User: A proline sits between an aspartate and a serine in a loop of this target, a DUF1579 domain-containing protein from the Bacteroidota/Chlorobiota group. The target sequence is: MKKIFLLTVFMVAYSVNLQAQGASKEEMMKSWQAYMTPGEVHKMLNKYNGVWSEEVTMWMDPSAPPTKSKAKASNRMIFGGRYQESKHVGTMDGKLFEGMSILGYDNAKKMFQSTWIDNMGTGIMYMEGTWDEASKTIHFKGTCVNPSNGQDMMVREEYMIIDNNNHKLAMYMTMPGQPEMKSMEIMLKRMGKMPSKK

The starting antibody Fv, numbered sequentially along each chain, is: VH: EVKLVESGGGLVKPGGSLKLSCTASGITISKWGFSWVRQIPEKRLEWVASILTQGNTVYPDSVKGRFTISRDNVRNILYLQMSSLRSEDTALYYCARDFKLDYWGQGTLVTVSS VL: DIVMTQAAFSNPVTLGTSASISCRSTKSLVDFYGKLYLYWYLQKPGQSPQLLIYQGTKRFSGVPDRFSSSGSGTDFTLRISRVEAEDVGVYYCAQSVQFPLTFGGGTKLEIK

Computed backbone of the complex, before any changes:
Amino acid sequence: MKKIFLLTVFMVAYSVNLQAQGASKEEMMKSWQAYMTPGEVHKMLNKYNGVWSEEVTMWMDPSAPPTKSKAKASNRMIFGGRYQESKHVGTMDGKLFEGMSILGYDNAKKMFQSTWIDNMGTGIMYMEGTWDEASKTIHFKGTCVNPSNGQDMMVREEYMIIDNNNHKLAMYMTMPGQPEMKSMEIMLKRMGKMPSKK
Amino acid sequence: EVKLVESGGGLVKPGGSLKLSCTASGITISKWGFSWVRQIPEKRLEWVASILTQGNTVYPDSVKGRFTISRDNVRNILYLQMSSLRSEDTALYYCARDFKLDYWGQGTLVTVSS
Amino acid sequence: DIVMTQAAFSNPVTLGTSASISCRSTKSLVDFYGKLYLYWYLQKPGQSPQLLIYQGTKRFSGVPDRFSSSGSGTDFTLRISRVEAEDVGVYYCAQSVQFPLTFGGGTKLEIK
């Protein structure tokens, strides 16, 4: 019901906008088509479908050596190739860890948009990102809540495409009264041997 | 066995400078964060510097711009460079490991007096 | 800044009985990861401080089990069962959830 309502509102807004822009009607139709159609970025994300091993390093105490753990990510494109769903399963301090992200690319804003949820919190983390061609890296920025006081903290991530089978994530957080610190690093490797040979 | 030994304390005039050392054994100083903590004799403890595992340094406002924490990873020595010293900097200075402060040295006394 | 306040321990205790030392913080000591960053130290006469309790309730290596700590995000108590003569000194609480790192003013344990 609510999804049908949202689609209806979107279709009406599209029609009204075309009428208001008579001299530019063709450009507005092309803009709406580009917005609604998966493009190069969505094709790139589709290349990363499958299962990935994750070697996780965490600096939970910046005065102590980091801790290491392992997880797996399962990536798939959903809704006609518009979003990457990533499901993560691992072990943290001997307990099951589960997390999920939805990653999209807004063709109108020309920005990546990412959400994160897991079995250790109750909030939804949101970040926006831009591509840096020189470093082959998506630079994400966003906020998350500090559970101890209910206030937002700045979060920054660097997601580097090393090659088709190897990615690296680095997460940085800025706690109140502290400098920005790397809080987590993940080395991602595509799992399984390629079936490219016979 | 972890052991921390401070040295370099002494008498210095206001406005002067002094460099404290903390020699570490039984641990690799580059793998851990370290802090300097001072104590006016038989009074409260005050944190004055930390160096974190990633190399970042942090100071309270009372010493920021005057004190510098650093380390020599080859010699396994932690330093506190103090400048523009004031009479209120008079204290026993300890080095200690990480935020737990689980290992402490014996302290080195700094006296700032005319 | 997080202010750490210790109640003055003015009641001398008899050897072999229990003692309690209180500490209060102006803000929660629970970090982003849900870890409690409260510490207890003992400074015996003429000595450096020594760690007793970390992460709120964990005893440091070599600390007798007669030392225990309890509390929640802002109110904490160190308990010493069967107090011994070697327990004489000043007890400090401290936090590392945010900079500046801060200590309580200390509570002196006295034996009758």

Expert: That proline is target P62, in the loop from W59 to P65. The site also includes target P147 and a stretch from M173 to S183. Every structure and binding effect here is computed, not measured.

User: Does heavy-chain T53→V + heavy-chain F99→M + light-chain F32→I reduce affinity for the target?

Expert: Yes, predicted affinity falls sharply, and no reliable complex emerges. The original heavy-chain residues touch target P62 and S63, while light-chain F32 lies against target C144, P147, M153, M173 and M175. This round cannot separate the three changes.

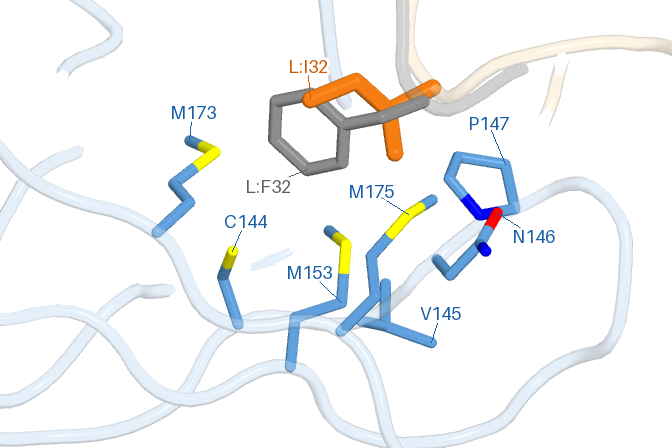
Light-chain F32→I near target P147, M153, M173 and M175, with the old side chain gray, the new one orange and target residues blue. Only one of the repeated predictions is pictured each time, with dashes for its possible hydrogen bonds; the text follows the consensus of the predictions, so the two can differ.

User: Is heavy-chain L52→T likely to make the binder stickier?

Expert: No, it is predicted to bind about the same. Threonine touches target P62 and M181 just as leucine does, so extra bulk seems unnecessary. The starting design stays.

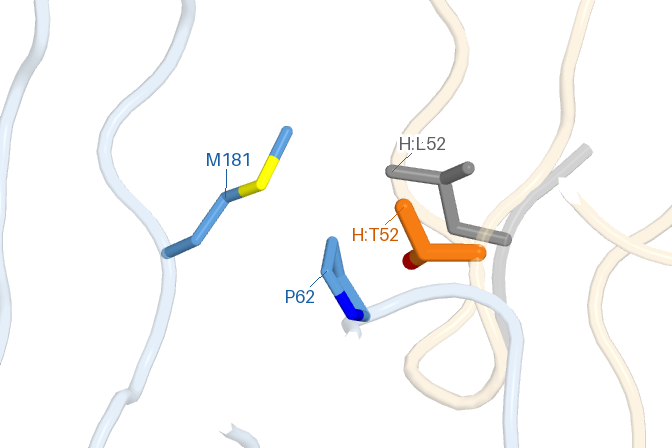
Heavy-chain L52→T beside target P62 and M181.

User: Is light-chain F32→V bad news for binding?

Expert: Yes, very bad news in the prediction, which finds no dependable binding arrangement. The CDR-L1 phenylalanine spans a greasy patch of target proline and methionines, and valine is probably too short to cover it.

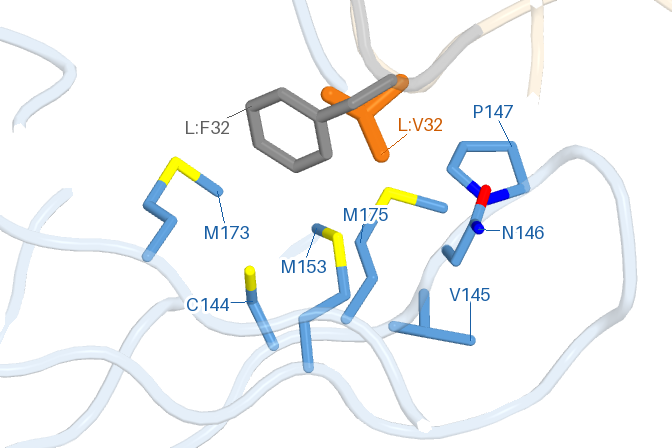
Light-chain F32→V near target P147, M153, M173 and M175.

User: Does heavy-chain G33→R reduce affinity?

Expert: Yes, predicted affinity drops steeply, with no convincing complex. This CDR-H1 glycine makes a backbone-to-backbone hydrogen bond with target S63, an approach that probably leaves little room for a side chain.

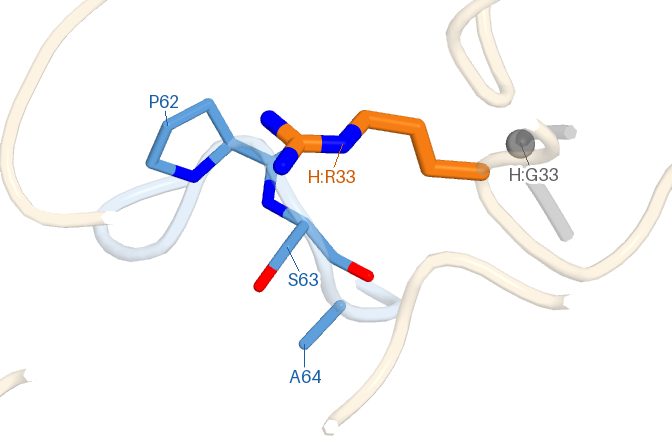
Heavy-chain G33→R beside target P62, S63 and A64.

User: Is heavy-chain F99→Y likely to make it stickier?

Expert: No, it is predicted to be far less sticky, and its placement becomes uncertain. This CDR-H3 phenylalanine rests on target P62 and S63, and its backbone hydrogen-bonds to S63. Even one added hydroxyl may crowd that fit or be buried without a partner.

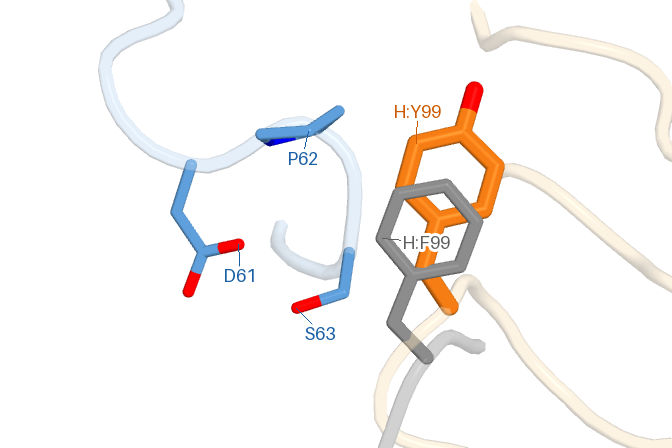
Heavy-chain F99→Y beside target D61, P62 and S63.

User: Is light-chain D31→N bad news?

Expert: No, it is good news for predicted binding, and this becomes the best design so far. The aspartate has no steady target contact, whereas asparagine grazes target M60, and heavy-chain T53 gains a hydrogen bond to the target's S63 backbone. Removing a charge near a greasy surface may help, though such sparse contacts leave the cause open.

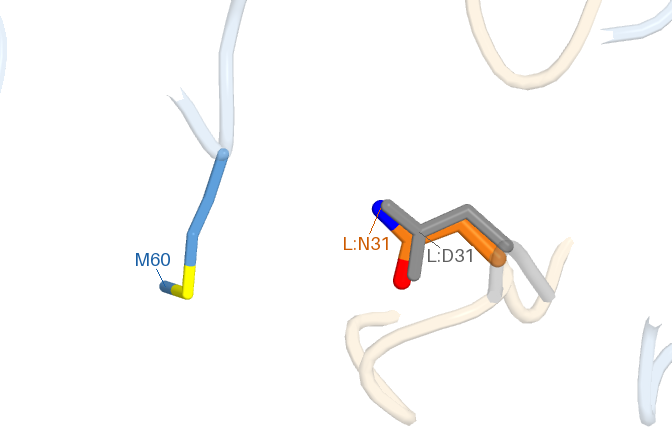
Light-chain D31→N near target M60.

User: Does light-chain N31→T reduce affinity?

Expert: Yes, predicted affinity falls, so asparagine stays. Threonine brushes target S148 instead of M60, and heavy-chain T53 loses hydrogen bonds to the backbone of target S63 and A64. These shifts may not explain the loss, but being uncharged is apparently not all that matters here.

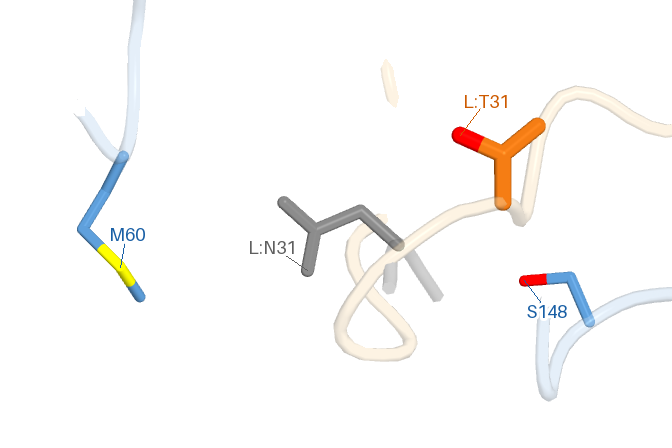
Light-chain N31→T near target M60 and S148.

User: Is heavy-chain W32→Y + light-chain Y37→N + light-chain F99→S likely to make it stickier?

Expert: No, it is expected to be much less sticky, with no credible complex. Three aromatics shrink together: heavy-chain W32 on target A64 and P65, light-chain Y37 at the edge of target M60 and D61, and light-chain F99 on target Q178. Any of them could be responsible.

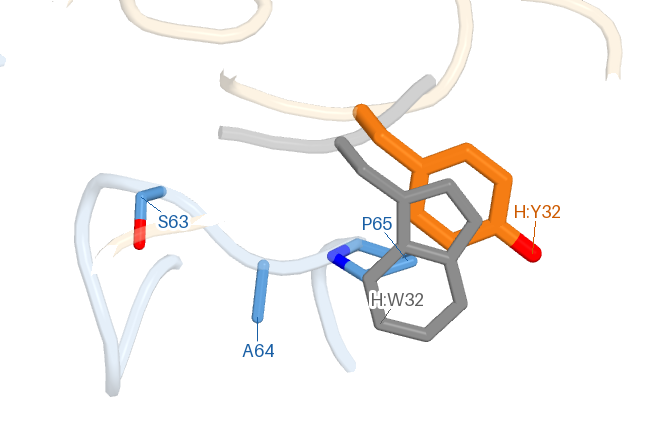
Heavy-chain W32→Y beside target S63, A64 and P65.

User: Is heavy-chain Q54→E + heavy-chain N56→H + light-chain F32→T bad news?

Expert: Yes, predicted binding is far worse, and the complex is unresolved. Heavy-chain Q54 touches target W59 and hydrogen-bonds to the K182 backbone, while heavy-chain N56 meets target P179 and M181. Given the valine result, losing the light-chain ring could suffice, so the other changes cannot be judged.

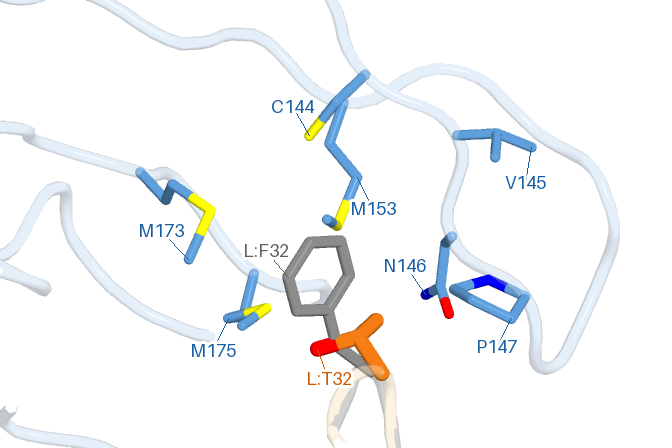
Light-chain F32→T, laid onto the earlier design's pose, near target P147, M153, M173 and M175.

User: Does heavy-chain G33→Y + T53→Y + F99→Y reduce affinity?

Expert: Yes, greatly in the prediction, which yields no trustworthy placement. All three original residues hydrogen-bond through their backbones to target P62 or S63, so tyrosines plausibly crowd that loop. Heavy-chain F99→Y is already damaging alone.

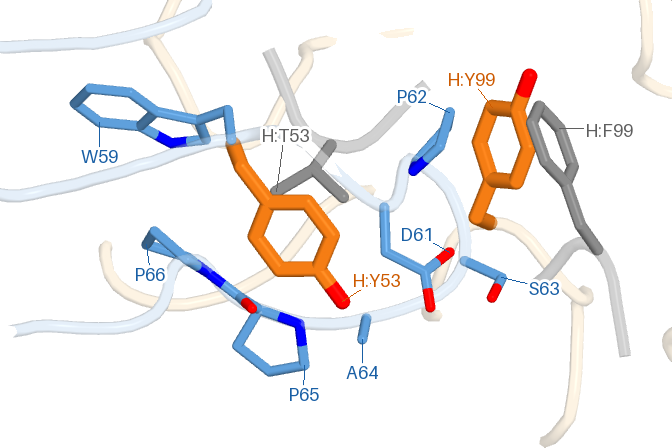
Heavy-chain T53→Y and F99→Y around target D61, P62, S63 and A64.

User: Is heavy-chain G33→N + V58→I + D98→E likely to make it stickier?

Expert: No, it is modelled as far less sticky, without a reliable complex. Heavy-chain V58 touches target P179, and heavy-chain G33 and D98 meet target S63. Every side chain grows; replacing the glycine is a suspect, but is not isolated here.

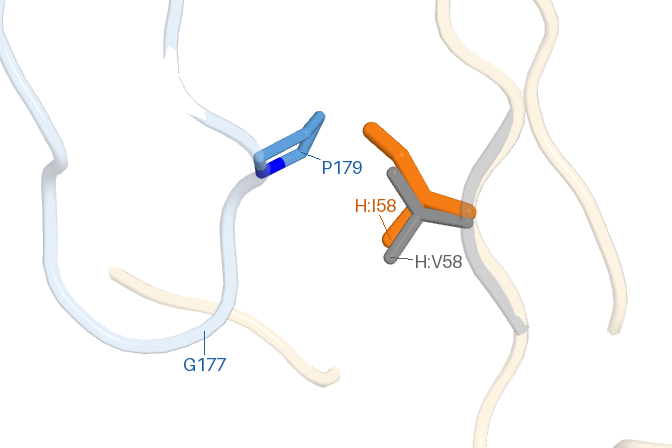
Heavy-chain V58→I, laid onto the earlier design's pose, near target G177 and P179.

User: Is heavy-chain L52→T + heavy-chain D98→M + light-chain Q98→F bad news?

Expert: No, it is good news for predicted binding, and all three join the best design so far. Light-chain Q98 only skims target P176, whereas phenylalanine lies against target M175 and Q178. Neighbouring light-chain F99 now hydrogen-bonds through its backbone to target Q178 and touches P179.

Heavy-chain T52 keeps leucine's contacts, while heavy-chain M98 lacks the aspartate's steady contact with target S63. A ring against methionine is an appealing explanation, but no single change can take the credit.

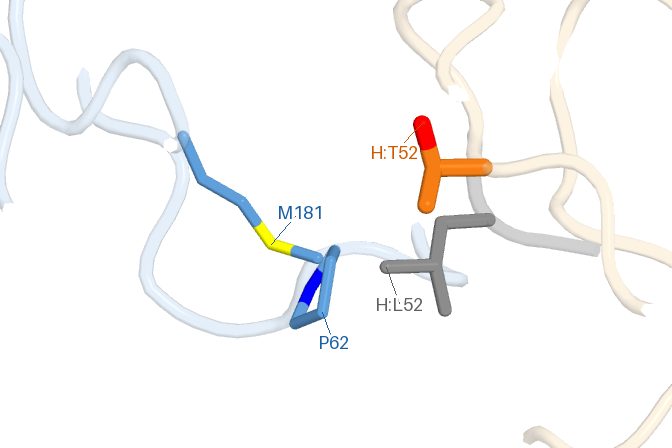
Heavy-chain L52→T beside target P62 and M181.

User: Does heavy-chain T53→V alone reduce affinity?

Expert: No, it raises predicted affinity and is carried forward. Valine gives up threonine's side-chain hydrogen bonds to the backbone of target P62, S63 and A64, but keeps the backbone bond to P62 and the contact with A64. A similarly shaped, nonpolar group may suit this proline and alanine surface better. That points toward the other changes as the trouble in the first round.

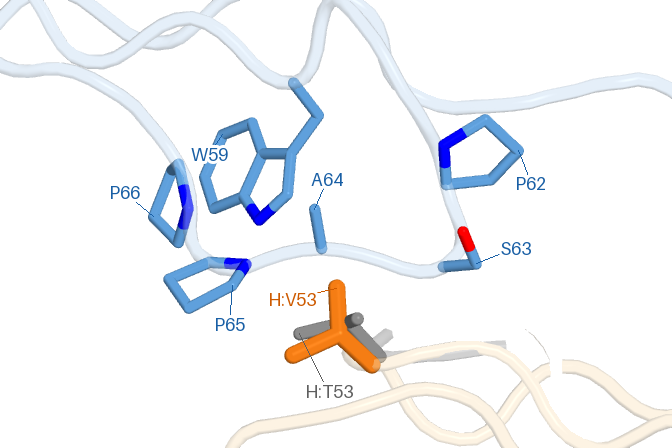
Heavy-chain T53→V beside target P62, S63 and A64.

User: Is heavy-chain F99→K likely to make it stickier?

Expert: No, it is predicted to be much less sticky, with no well-defined complex. The phenylalanine now rests on target D61, S63 and A64. Lysine might seem a partner for D61, but a flexible, charged chain probably cannot replace the ring's close fit.

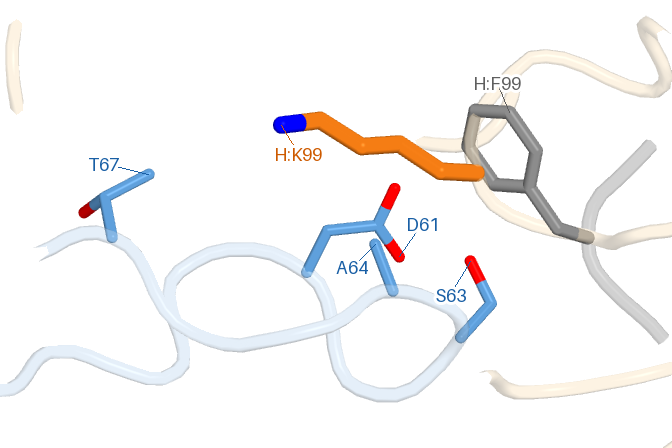
Heavy-chain F99→K near target D61, S63 and A64.

User: Is light-chain Y37→I bad news?

Expert: Yes, very bad news for predicted binding. In the best design so far, this tyrosine hydrogen-bonds to target D61. Isoleucine has no hydroxyl and makes no steady contact, and heavy-chain F99 shifts from target D61 and A64 toward P62. The tyrosine may therefore help position the target loop.

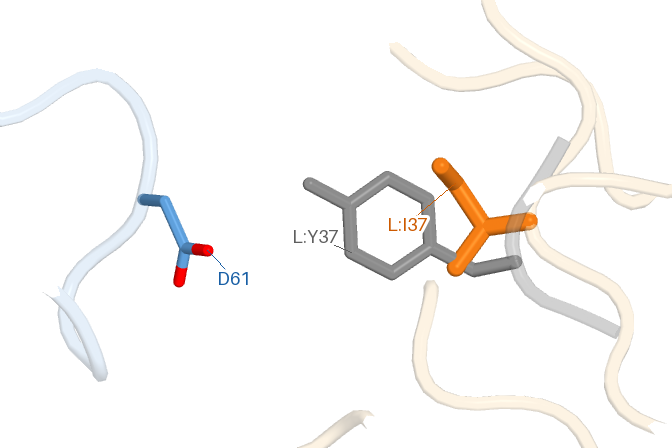
Light-chain Y37→I near target D61.

User: Does heavy-chain F99→K + heavy-chain L101→F + light-chain F32→M reduce affinity?

Expert: Yes, predicted affinity is far lower. The lysine, already harmful alone, touches only target S63, and heavy-chain position 101 makes no steady contact either way. The methionine keeps target M153 and M173 but loses N146, P147 and M175. Light-chain Y37 also loses its bond to target D61.

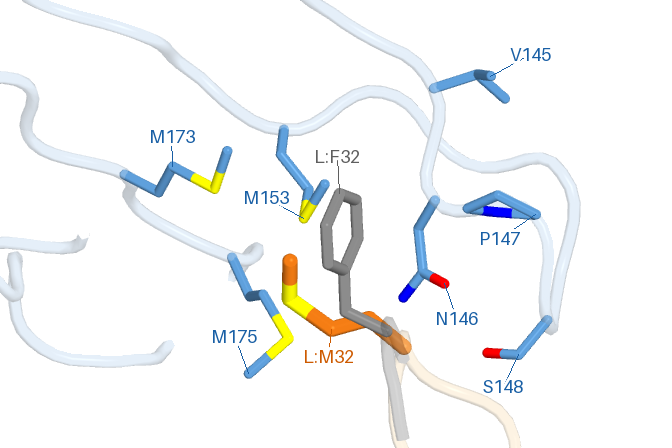
Light-chain F32→M near target P147, M153, M173 and M175.

User: Which design is best overall, and what does this target want?

Expert: It carries heavy-chain L52→T + T53→V + D98→M and light-chain D31→N + Q98→F. It is predicted to bind far better than the start, with a confidently modelled interface. Its sequence is: VH: EVKLVESGGGLVKPGGSLKLSCTASGITISKWGFSWVRQIPEKRLEWVASITVQGNTVYPDSVKGRFTISRDNVRNILYLQMSSLRSEDTALYYCARMFKLDYWGQGTLVTVSS VL: DIVMTQAAFSNPVTLGTSASISCRSTKSLVNFYGKLYLYWYLQKPGQSPQLLIYQGTKRFSGVPDRFSSSGSGTDFTLRISRVEAEDVGVYYCAQSVFFPLTFGGGTKLEIK

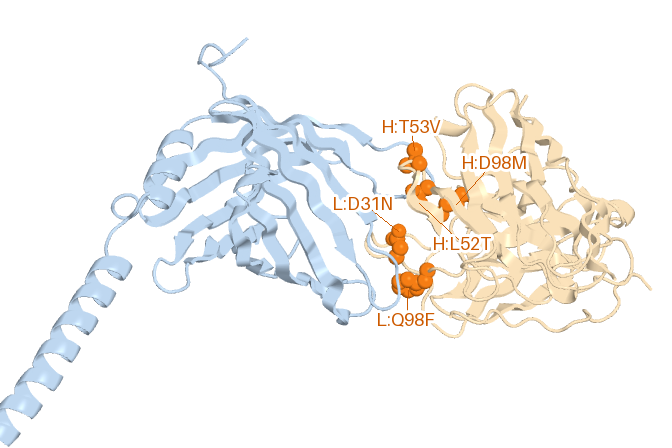
The whole final complex, with the target pale blue, the binder pale orange and side chains that differ from the start as orange spheres.

Expert: The predictions favor a close grip on target D61 to A64: glycine at heavy-chain 33, a compact nonpolar valine at heavy-chain 53, phenylalanine at heavy-chain 99, and light-chain Y37 hydrogen-bonding to D61. They also favor a broad ring at light-chain 32, covering target P147, M153, M173 and M175, and asparagine at light-chain 31.

Light-chain F98 and heavy-chain M98 are supported only as part of a group, while heavy-chain 52 accepts leucine or threonine. Heavy-chain W32 and Q54 and light-chain F99 also contact the target, but are never changed alone. The predictions argue against bulk at heavy-chain 33, a hydroxyl or positive charge at heavy-chain 99, shrinking light-chain F32, and losing the light-chain tyrosine that meets target D61.